The target is a cold-shock domain (CSD) protein from Bradyrhizobium: MIASGRVSWFKLDKKFGFVELGEGLGDAFLHVSVLKAAGYVTLPGGTTIRVRLETQADRRRVVEIIEIDTSTALEGEPEPIKRKNAE

The starting binder is a nanobody: QVQLVESGGGLVQAGGSLRLSCAASGNLDNVANMGWYRQTPGSQRELVATILRIDGSWAGNTNYVDSVKGRFTISGDNAKNTVYLQMSSLKPEDTAVYYCNLMRLISDSGDLAFYWGQGTQVTVSS

A model of the two together, with the target as the first chain:
Amino acid sequence: MIASGRVSWFKLDKKFGFVELGEGLGDAFLHVSVLKAAGYVTLPGGTTIRVRLETQADRRRVVEIIEIDTSTALEGEPEPIKRKNAE
Amino acid sequence: QVQLVESGGGLVQAGGSLRLSCAASGNLDNVANMGWYRQTPGSQRELVATILRIDGSWAGNTNYVDSVKGRFTISGDNAKNTVYLQMSSLKPEDTAVYYCNLMRLISDSGDLAFYWGQGTQVTVSS
């Protein structure tokens, strides 16, 4: 399932975060390995992303990041991030 | 290896309030979040609310299904490994078995374990 969401929170020292999904879908677990596959080590809260989801035990997790838009990131200090798919 | 015990369900009239509790015990290493789900006969369990757990603390990042926003509040007690669901302005449509869920990260590669409580019945009469 493909959905859009916003990064609620990501903490690199814990190696995971969550994406807030729209349309009342709740949240999705996001592991650092999925970010690294997309060329990032972390993302600021508020970042808009388009993701592929999998449901496991009635909980959602991100299995692939399709698009990232950091222009919606909340104010603060964005982590220095190596961007692969700016296009 | 994780146990969840829900309590606080019951019968309440529409417009009333209830507070559900979910106490967690066992191996609580790397808990990512906890949440409340509900189920009516013949349906899948569906999300009600979730709350993040970071460094042994409830971080306050919460998510709700649209139908309960403004009426339900999820919170946690750091000292008791317990989350609560404060339900207000209850409607007959909120009648369901409410389940607590706990998600743990169990590997460096992102593997997860999930635990469910036994459920507690909430019945809202008109």
């Amino acid at each position: 399932m493909i959905a859009s969401g916003r990064v609620s929170w990501f903490k690199l020292d814990k190696k995971f975060g969550f994406v807030e999904l729209g349309e009342g879908l709740g949240d999705a677990f996001l592991h650092v390995s999925v970010l690294k596959a997309a060329g990032y080590v972390t993302l600021p809260g508020g970042t808009t992303i388009r993701v592929r989801l999998e449901t496991q035990a009635d909980r959602r997790r991100v299995v692939e990041i399709i698009e990232i838009d950091t222009s919606t990131a909340l104010e603060g200090e964005p982590e220095p991030i190596k961007r692969k798919n700016a296009e | 290896q994780v146990q969840l015990v829900e309590s606080g369900g019951g019968l309440v009239q529409a417009g009333g309030s209830l507070r559900l509790s979910c106490a967690a015990s066992g191996n609580l290493d790397n808990v990512a979040n906890m949440g409340w789900y509900r189920q009516t006969p013949g349906s899948q369990r569906e999300l009600v609310a979730t709350i993040l757990r970071i460094d042994g603390s409830w971080a306050g990042n919460t998510n709700y299904v649209d139908s309960v926003k403004g009426r339900f509040t999820i919170s946690g007690d750091n000292a008791k490994n317990t989350v609560y669901l404060q339900m207000s302005s209850l409607k007959p449509e909120d009648t369901a078995v409410y389940y607590c869920n706990l998600m743990r990260l169990i590997s460096d590669s992102g593997d997860l374990a999930f635990y469910w409580g036994q459920g507690t019945q909430v019945t809202v009469s008109s």

The structures and binding effects here are plausible, but all are computed rather than measured. Residues are numbered sequentially along each chain, not by an antibody scheme.

The site lies mostly on the target's strands, where aromatic W9, F16, F18, F29 and H31 sit among basic K11, K14, K15, R59 and R61 and acidic D13, E20, D27 and D58. At the start, the binder's CDR1 loop covers target F16 and F18, CDR2 meets W9, F18 and D27, and CDR3 reaches F29, H31 and the stretch from Q56 to R61. Each design is made from, and compared with, the best so far, called the parent.

## Design 1: position 114

What does F to D at position 114, in CDR3, do?

Result: Predicted binding is far weaker. Binder F114 rests against target Q56, A57 and R59, and with aspartate the complex cannot be modelled with confidence. A short, charged side chain probably cannot replace the ring's packing, even beside an arginine.

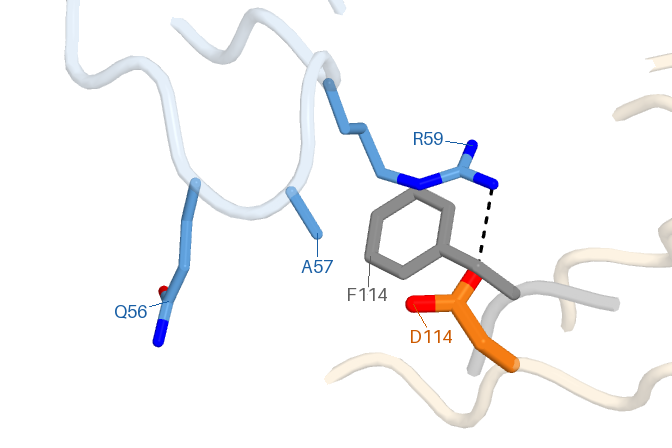
F to D at position 114, with the old side chain gray, the new one orange, and target Q56, A57 and R59 blue. Throughout, dashed lines are the polar contacts of just the one model drawn; a bond that most other predictions lack is treated as absent in the text.

## Design 2: position 114

How does F to Y at position 114 fare?

Result: The replacement is predicted to be harmless but brings no gain, so the parent stays. Tyrosine keeps the contacts with target Q56, A57 and R59, suggesting that the ring matters and the hydroxyl adds little.

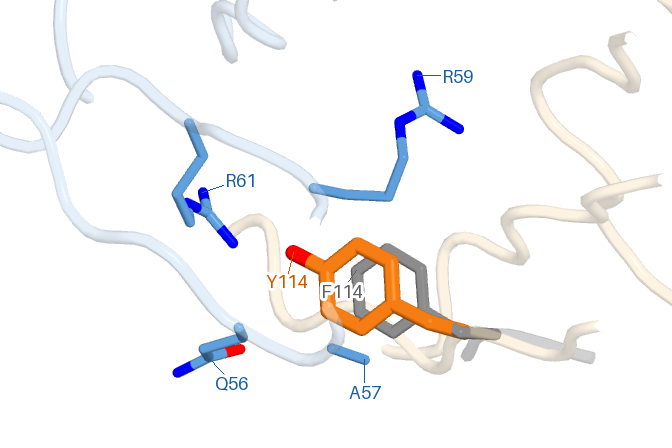
F to Y at position 114, with target Q56, A57, R59 and R61.

## Design 3: positions 52 and 114

What if L to I at position 52, in CDR2, accompanies F to Y at position 114?

Result: The design ranks better and becomes the parent. Binder I52 keeps leucine's contacts with target W9 and F18 and adds D27, while binder Y114 retains only target Q56. Framework Y37 gains a hydrogen bond to the backbone of target A57, though salt bridges to target K14 and D58 disappear. Since Y114 alone makes little difference, I52 is the likelier source of the gain.

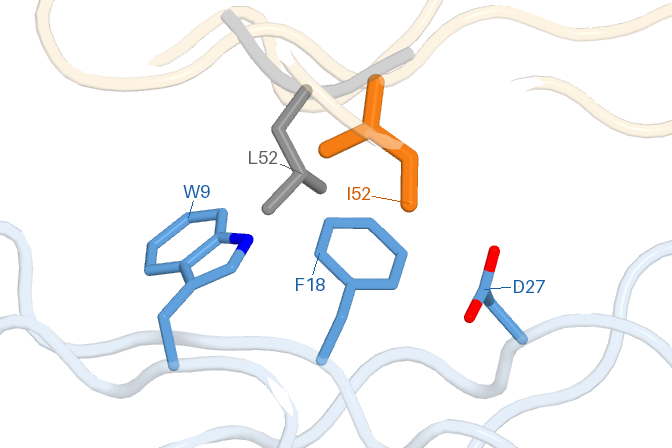
L to I at position 52, with target W9, F18 and D27.

## Design 4: position 109

What follows from S to R at position 109, in CDR3?

Result: The design underperforms in silico. Both side chains only graze target H31 and S33. Binder L105 gains contact with target F29, but binder Y37 loses its bond to target A57. These shifts do not clearly explain the decline.

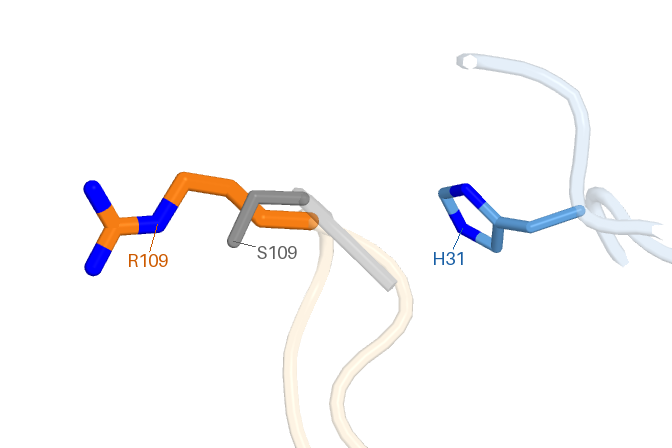
S to R at position 109, with target H31.

## Design 5: position 109

What about S to Y at position 109?

Result: This design outperforms the parent in silico and takes its place. Tyrosine also just brushes target H31 and S33. Binder L105 gains contact with target F29, and binder D108 loses a backbone hydrogen bond with target H31. The L105 contact appears with arginine too, so the cause of the gain is unclear.

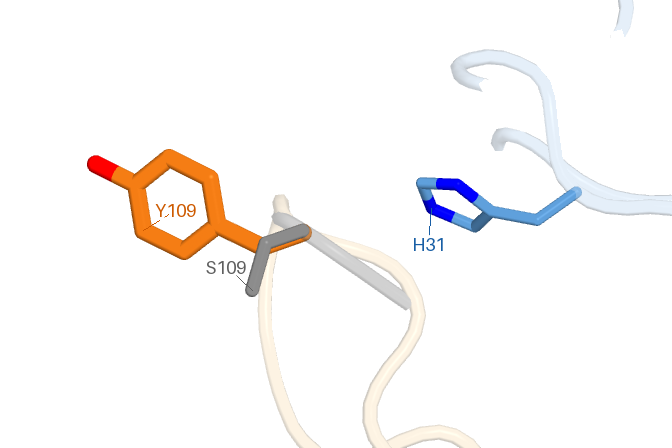
S to Y at position 109, with target H31.

## Design 6: positions 32 and 110

How do A to F at position 32, in CDR1, and G to H at position 110, in CDR3, fare together?

Result: The pair ranks far worse, and no reliable binding arrangement emerges. In the parent, A32 nestles against target F16, F18 and F29, and the backbone of binder G110 hydrogen-bonds to target H31 and R61. Either spot may lack room for a ring, but the effects cannot be separated.

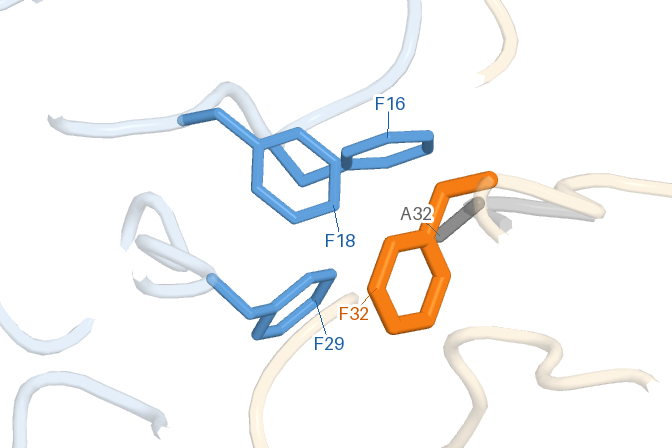
A to F at position 32, overlaid on the parent's pose, with target F16, F18 and F29.

## Design 7: position 30

What does N to S at position 30, in CDR1, do?

Result: It is predicted to be very harmful. Binder N30 lightly touches target K14 and F16, and serine grazes only F16. Elsewhere the binder gains contacts with target D27 and D58 but loses the bond to A57 and packing against K11. The cost may be indirect, since the local change hardly explains it.

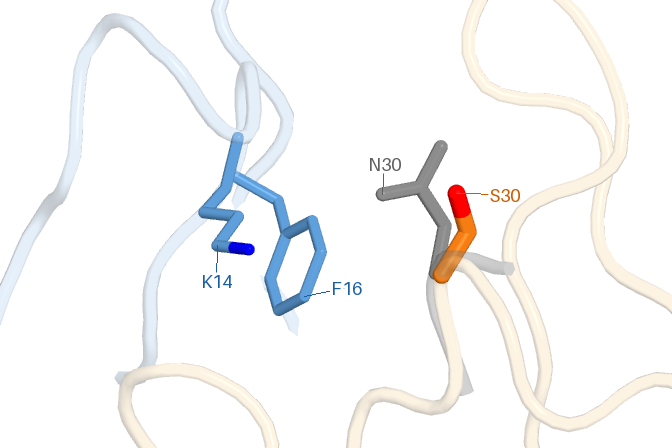
N to S at position 30, with target K14 and F16.

## Design 8: position 30

And N to G at position 30?

Result: The design is far inferior by the score. Glycine makes no lasting contact with the target. Salt bridges to target K14 and D58 return, but binder A32 loses target F29, binder I52 loses target D27, and the bond to target A57 goes. A more flexible loop may seat the binder differently.

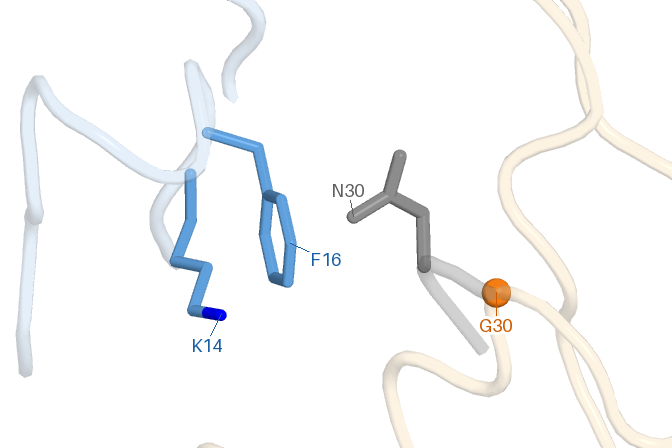
N to G at position 30, with target K14 and F16.

## Design 9: position 112

What happens with L to N at position 112, in CDR3?

Result: Predicted binding is much weaker. Binder L112 lies against target F29 and R61, whereas asparagine leaves the binder's placement uncertain. A polar amide is probably a poor substitute for leucine against an aromatic ring and the hydrocarbon stem of an arginine.

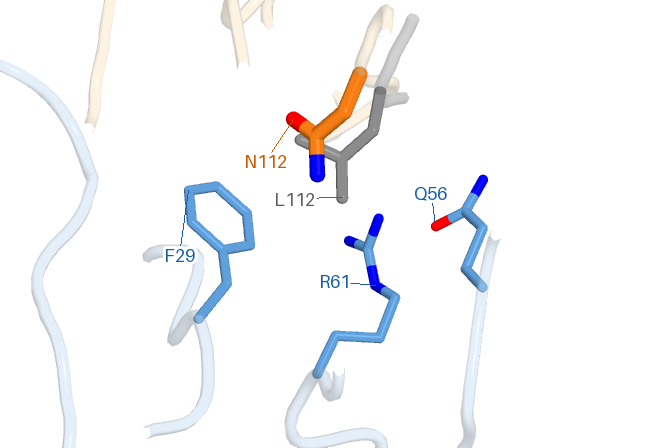
L to N at position 112, with target F29, Q56 and R61.

## Design 10: position 55

How does D to E at position 55, in CDR2, fare?

Result: It ranks far worse. Binder D55 packs against target K11 and forms a salt bridge with it, while glutamate merely skims target K14. The charge is unchanged, so the extra methylene probably moves the carboxylate out of position.

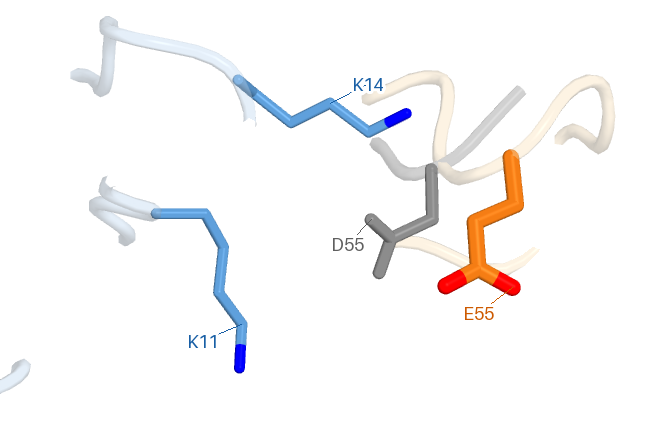
D to E at position 55, with target K11 and K14.

## Design 11: position 52

What does I to G at position 52 do?

Result: Predicted binding is weaker. Glycine gives up isoleucine's contacts with target F18 and D27, probably leaving a gap. Binder I54 takes over packing on target K11 from binder D55, which now sits near the like charge of target D13.

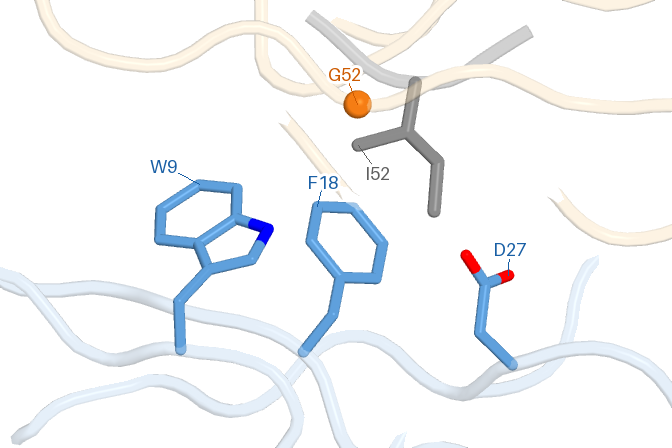
I to G at position 52, with target W9, F18 and D27.

## Design 12: positions 30 and 105

What if N to R at position 30 accompanies L to H at position 105, in CDR3?

Result: The design underperforms badly in silico and yields no dependable complex. Binder N30 is peripheral in the parent, while L105 sits against target F16, F29 and H31. The more polar histidine may suit that patch poorly, but other replacements at 30 are costly alone, so either could be responsible.

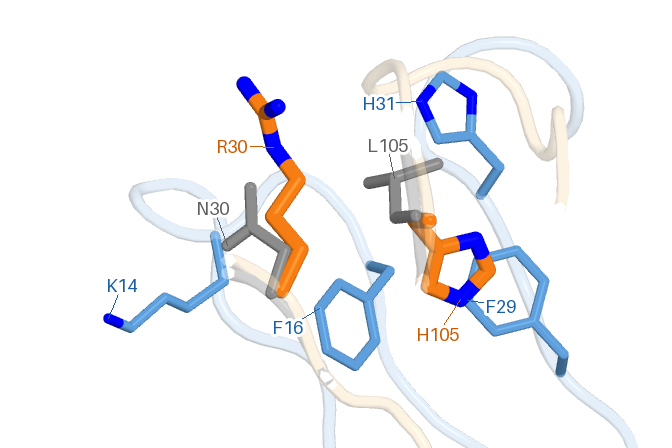
L to H at position 105 and N to R at position 30, overlaid on the parent's pose, with target K14, F16, F29 and H31.

## Design 13: positions 54 and 108

How do I to W at position 54, in CDR2, and D to T at position 108, in CDR3, fare?

Result: Together they are predicted to be very harmful, and the binder cannot be placed confidently. Binder I54 had rested on target W9, and binder D108 had formed a salt bridge with target K15. Added bulk, lost charge or both may be the cause.

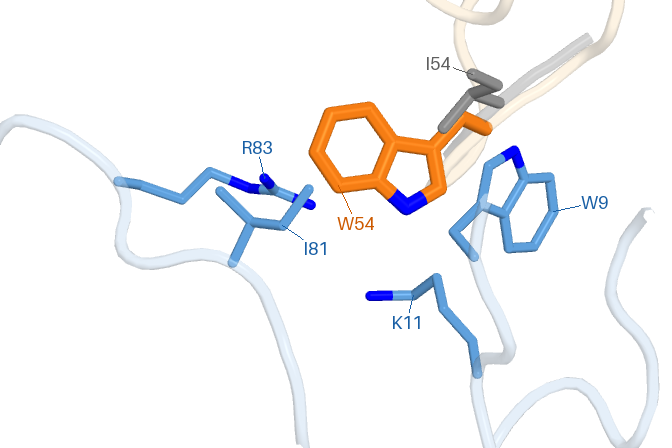
I to W at position 54, with target W9, K11, I81 and R83.

## Design 14: positions 30 and 52

What follows from N to G at position 30 with I to Q at position 52?

Result: Predicted binding is stronger, and both replacements carry forward. Binder G30 only brushes target F16. Binder Q52 keeps the packing on target F18 and adds hydrogen bonds to W9, E20 and D27, while framework N61 gains contact with target E20. Because G30 alone ranks far worse on the same parent, the gain likely comes from glutamine, whose amide can both donate and accept hydrogen bonds.

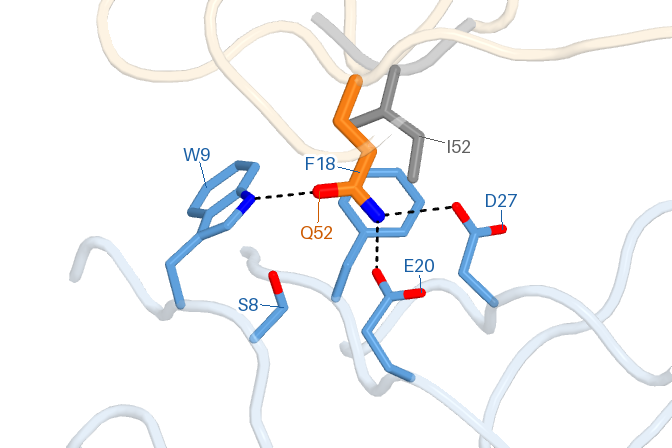
I to Q at position 52, with target S8, W9, F18, E20 and D27.

## Design 15: position 52

What about Q to N at position 52?

Result: The design ranks far worse. Asparagine still reaches target F18 and D27 but loses the hydrogen bonds to W9 and E20. Binder N33 and N61 also lose their packing on target F18 and E20, respectively. The same amide on a shorter arm apparently cannot span the site.

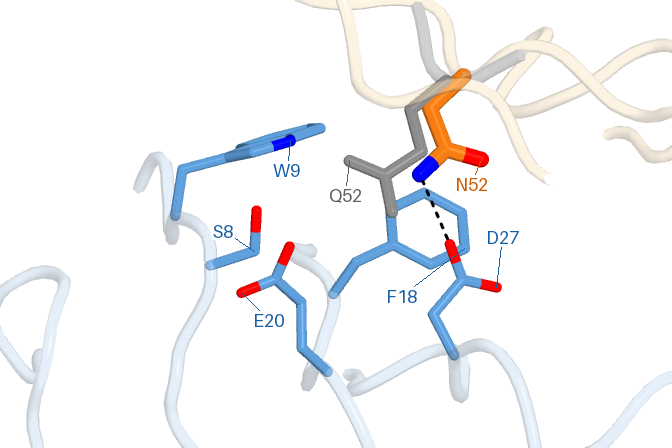
Q to N at position 52, with target S8, W9, F18, E20 and D27.

## Design 16: position 54

What does I to V at position 54 do?

Result: Predicted binding is about the same, and the parent keeps isoleucine. Valine holds the contact with target W9 but not K11, which suggests that packing on K11 from here is dispensable.

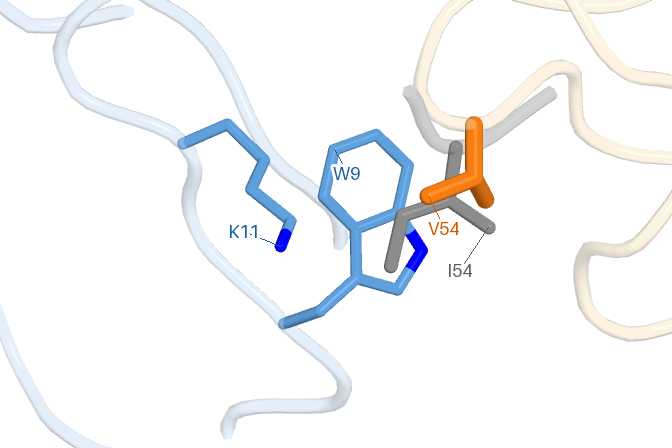
I to V at position 54, with target W9 and K11.

## Design 17: positions 110 and 114

How do G to E at position 110 and Y to Q at position 114 fare?

Result: The pair is far inferior by the score, with no trustworthy model of the complex. In the parent, the G110 backbone bonds to target H31 and R61, and binder Y114 leans on target R59. Crowding at 110 or loss of the ring at 114 could each account for this.

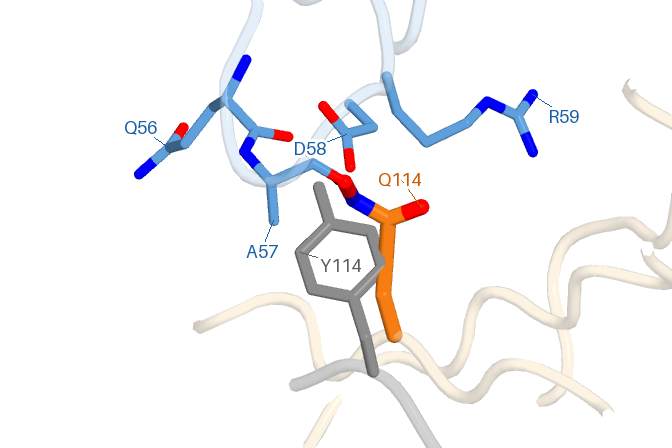
Y to Q at position 114, with target Q56, A57, D58 and R59.

## Design 18: position 33

What happens with N to S at position 33, in CDR1?

Result: The replacement is predicted to be helpful and is kept. Like asparagine, serine touches target F18 and hydrogen-bonds to R59. Binder M103 and Y114 gain packing on target R59 and A57, respectively, while binder Y37 and N101 lose their hydrogen bonds to target R59. The smaller side chain may let its neighbours settle closer.

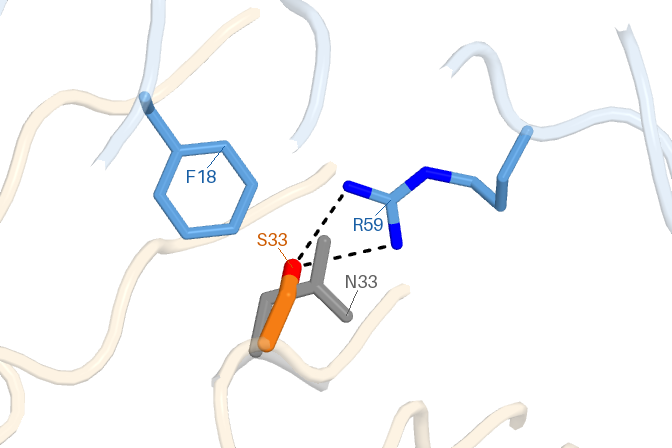
N to S at position 33, with target F18 and R59.

## What the target wants

Design 18 is the best overall, with a confidently modelled interface, and ranks far better than the start. It carries G30, S33, Q52, Y109 and Y114: QVQLVESGGGLVQAGGSLRLSCAASGNLDGVASMGWYRQTPGSQRELVATIQRIDGSWAGNTNYVDSVKGRFTISGDNAKNTVYLQMSSLKPEDTAVYYCNLMRLISDYGDLAYYWGQGTQVTVSS

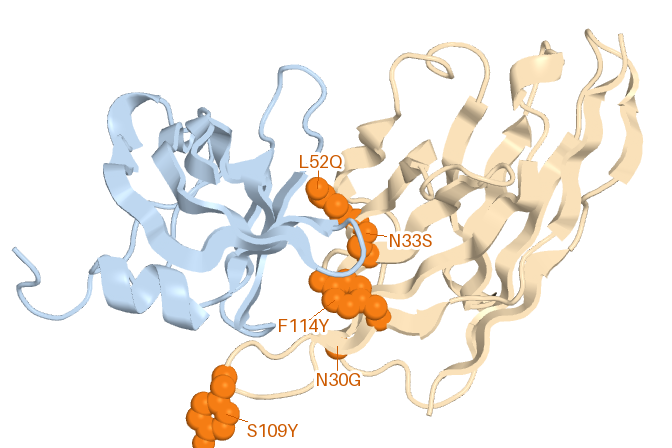
The final complex, with the target pale blue, the binder pale orange and side chains that differ from the start as orange spheres.

The predictions favor nonpolar cover for the target's aromatic face, supplied by binder A32, I54, M103, L105 and L112, with valine also tolerated at 54. They favor a ring at binder position 114, either F or Y, against target Q56, A57 and R59.

For polar contacts, reach appears decisive. Glutamine is preferred at binder position 52, where it finally bonds to target S8, W9, E20 and D27. Aspartate at 55 suits target K11, and serine at 33 suits target R59. Binder D108, paired with target K15, and G110, bonding through its backbone, seem worth keeping, though neither is tested alone. Tyrosine is favored at 109 for no clear reason.

The predictions disfavor aspartate at 114, asparagine at 112, a shortened side chain at 52 and a lengthened one at 55. Added bulk at 32, 54 or 110 is suspect, though only from paired replacements. Position 30 calls for caution despite its slight contact, since glycine there succeeds only alongside Q52.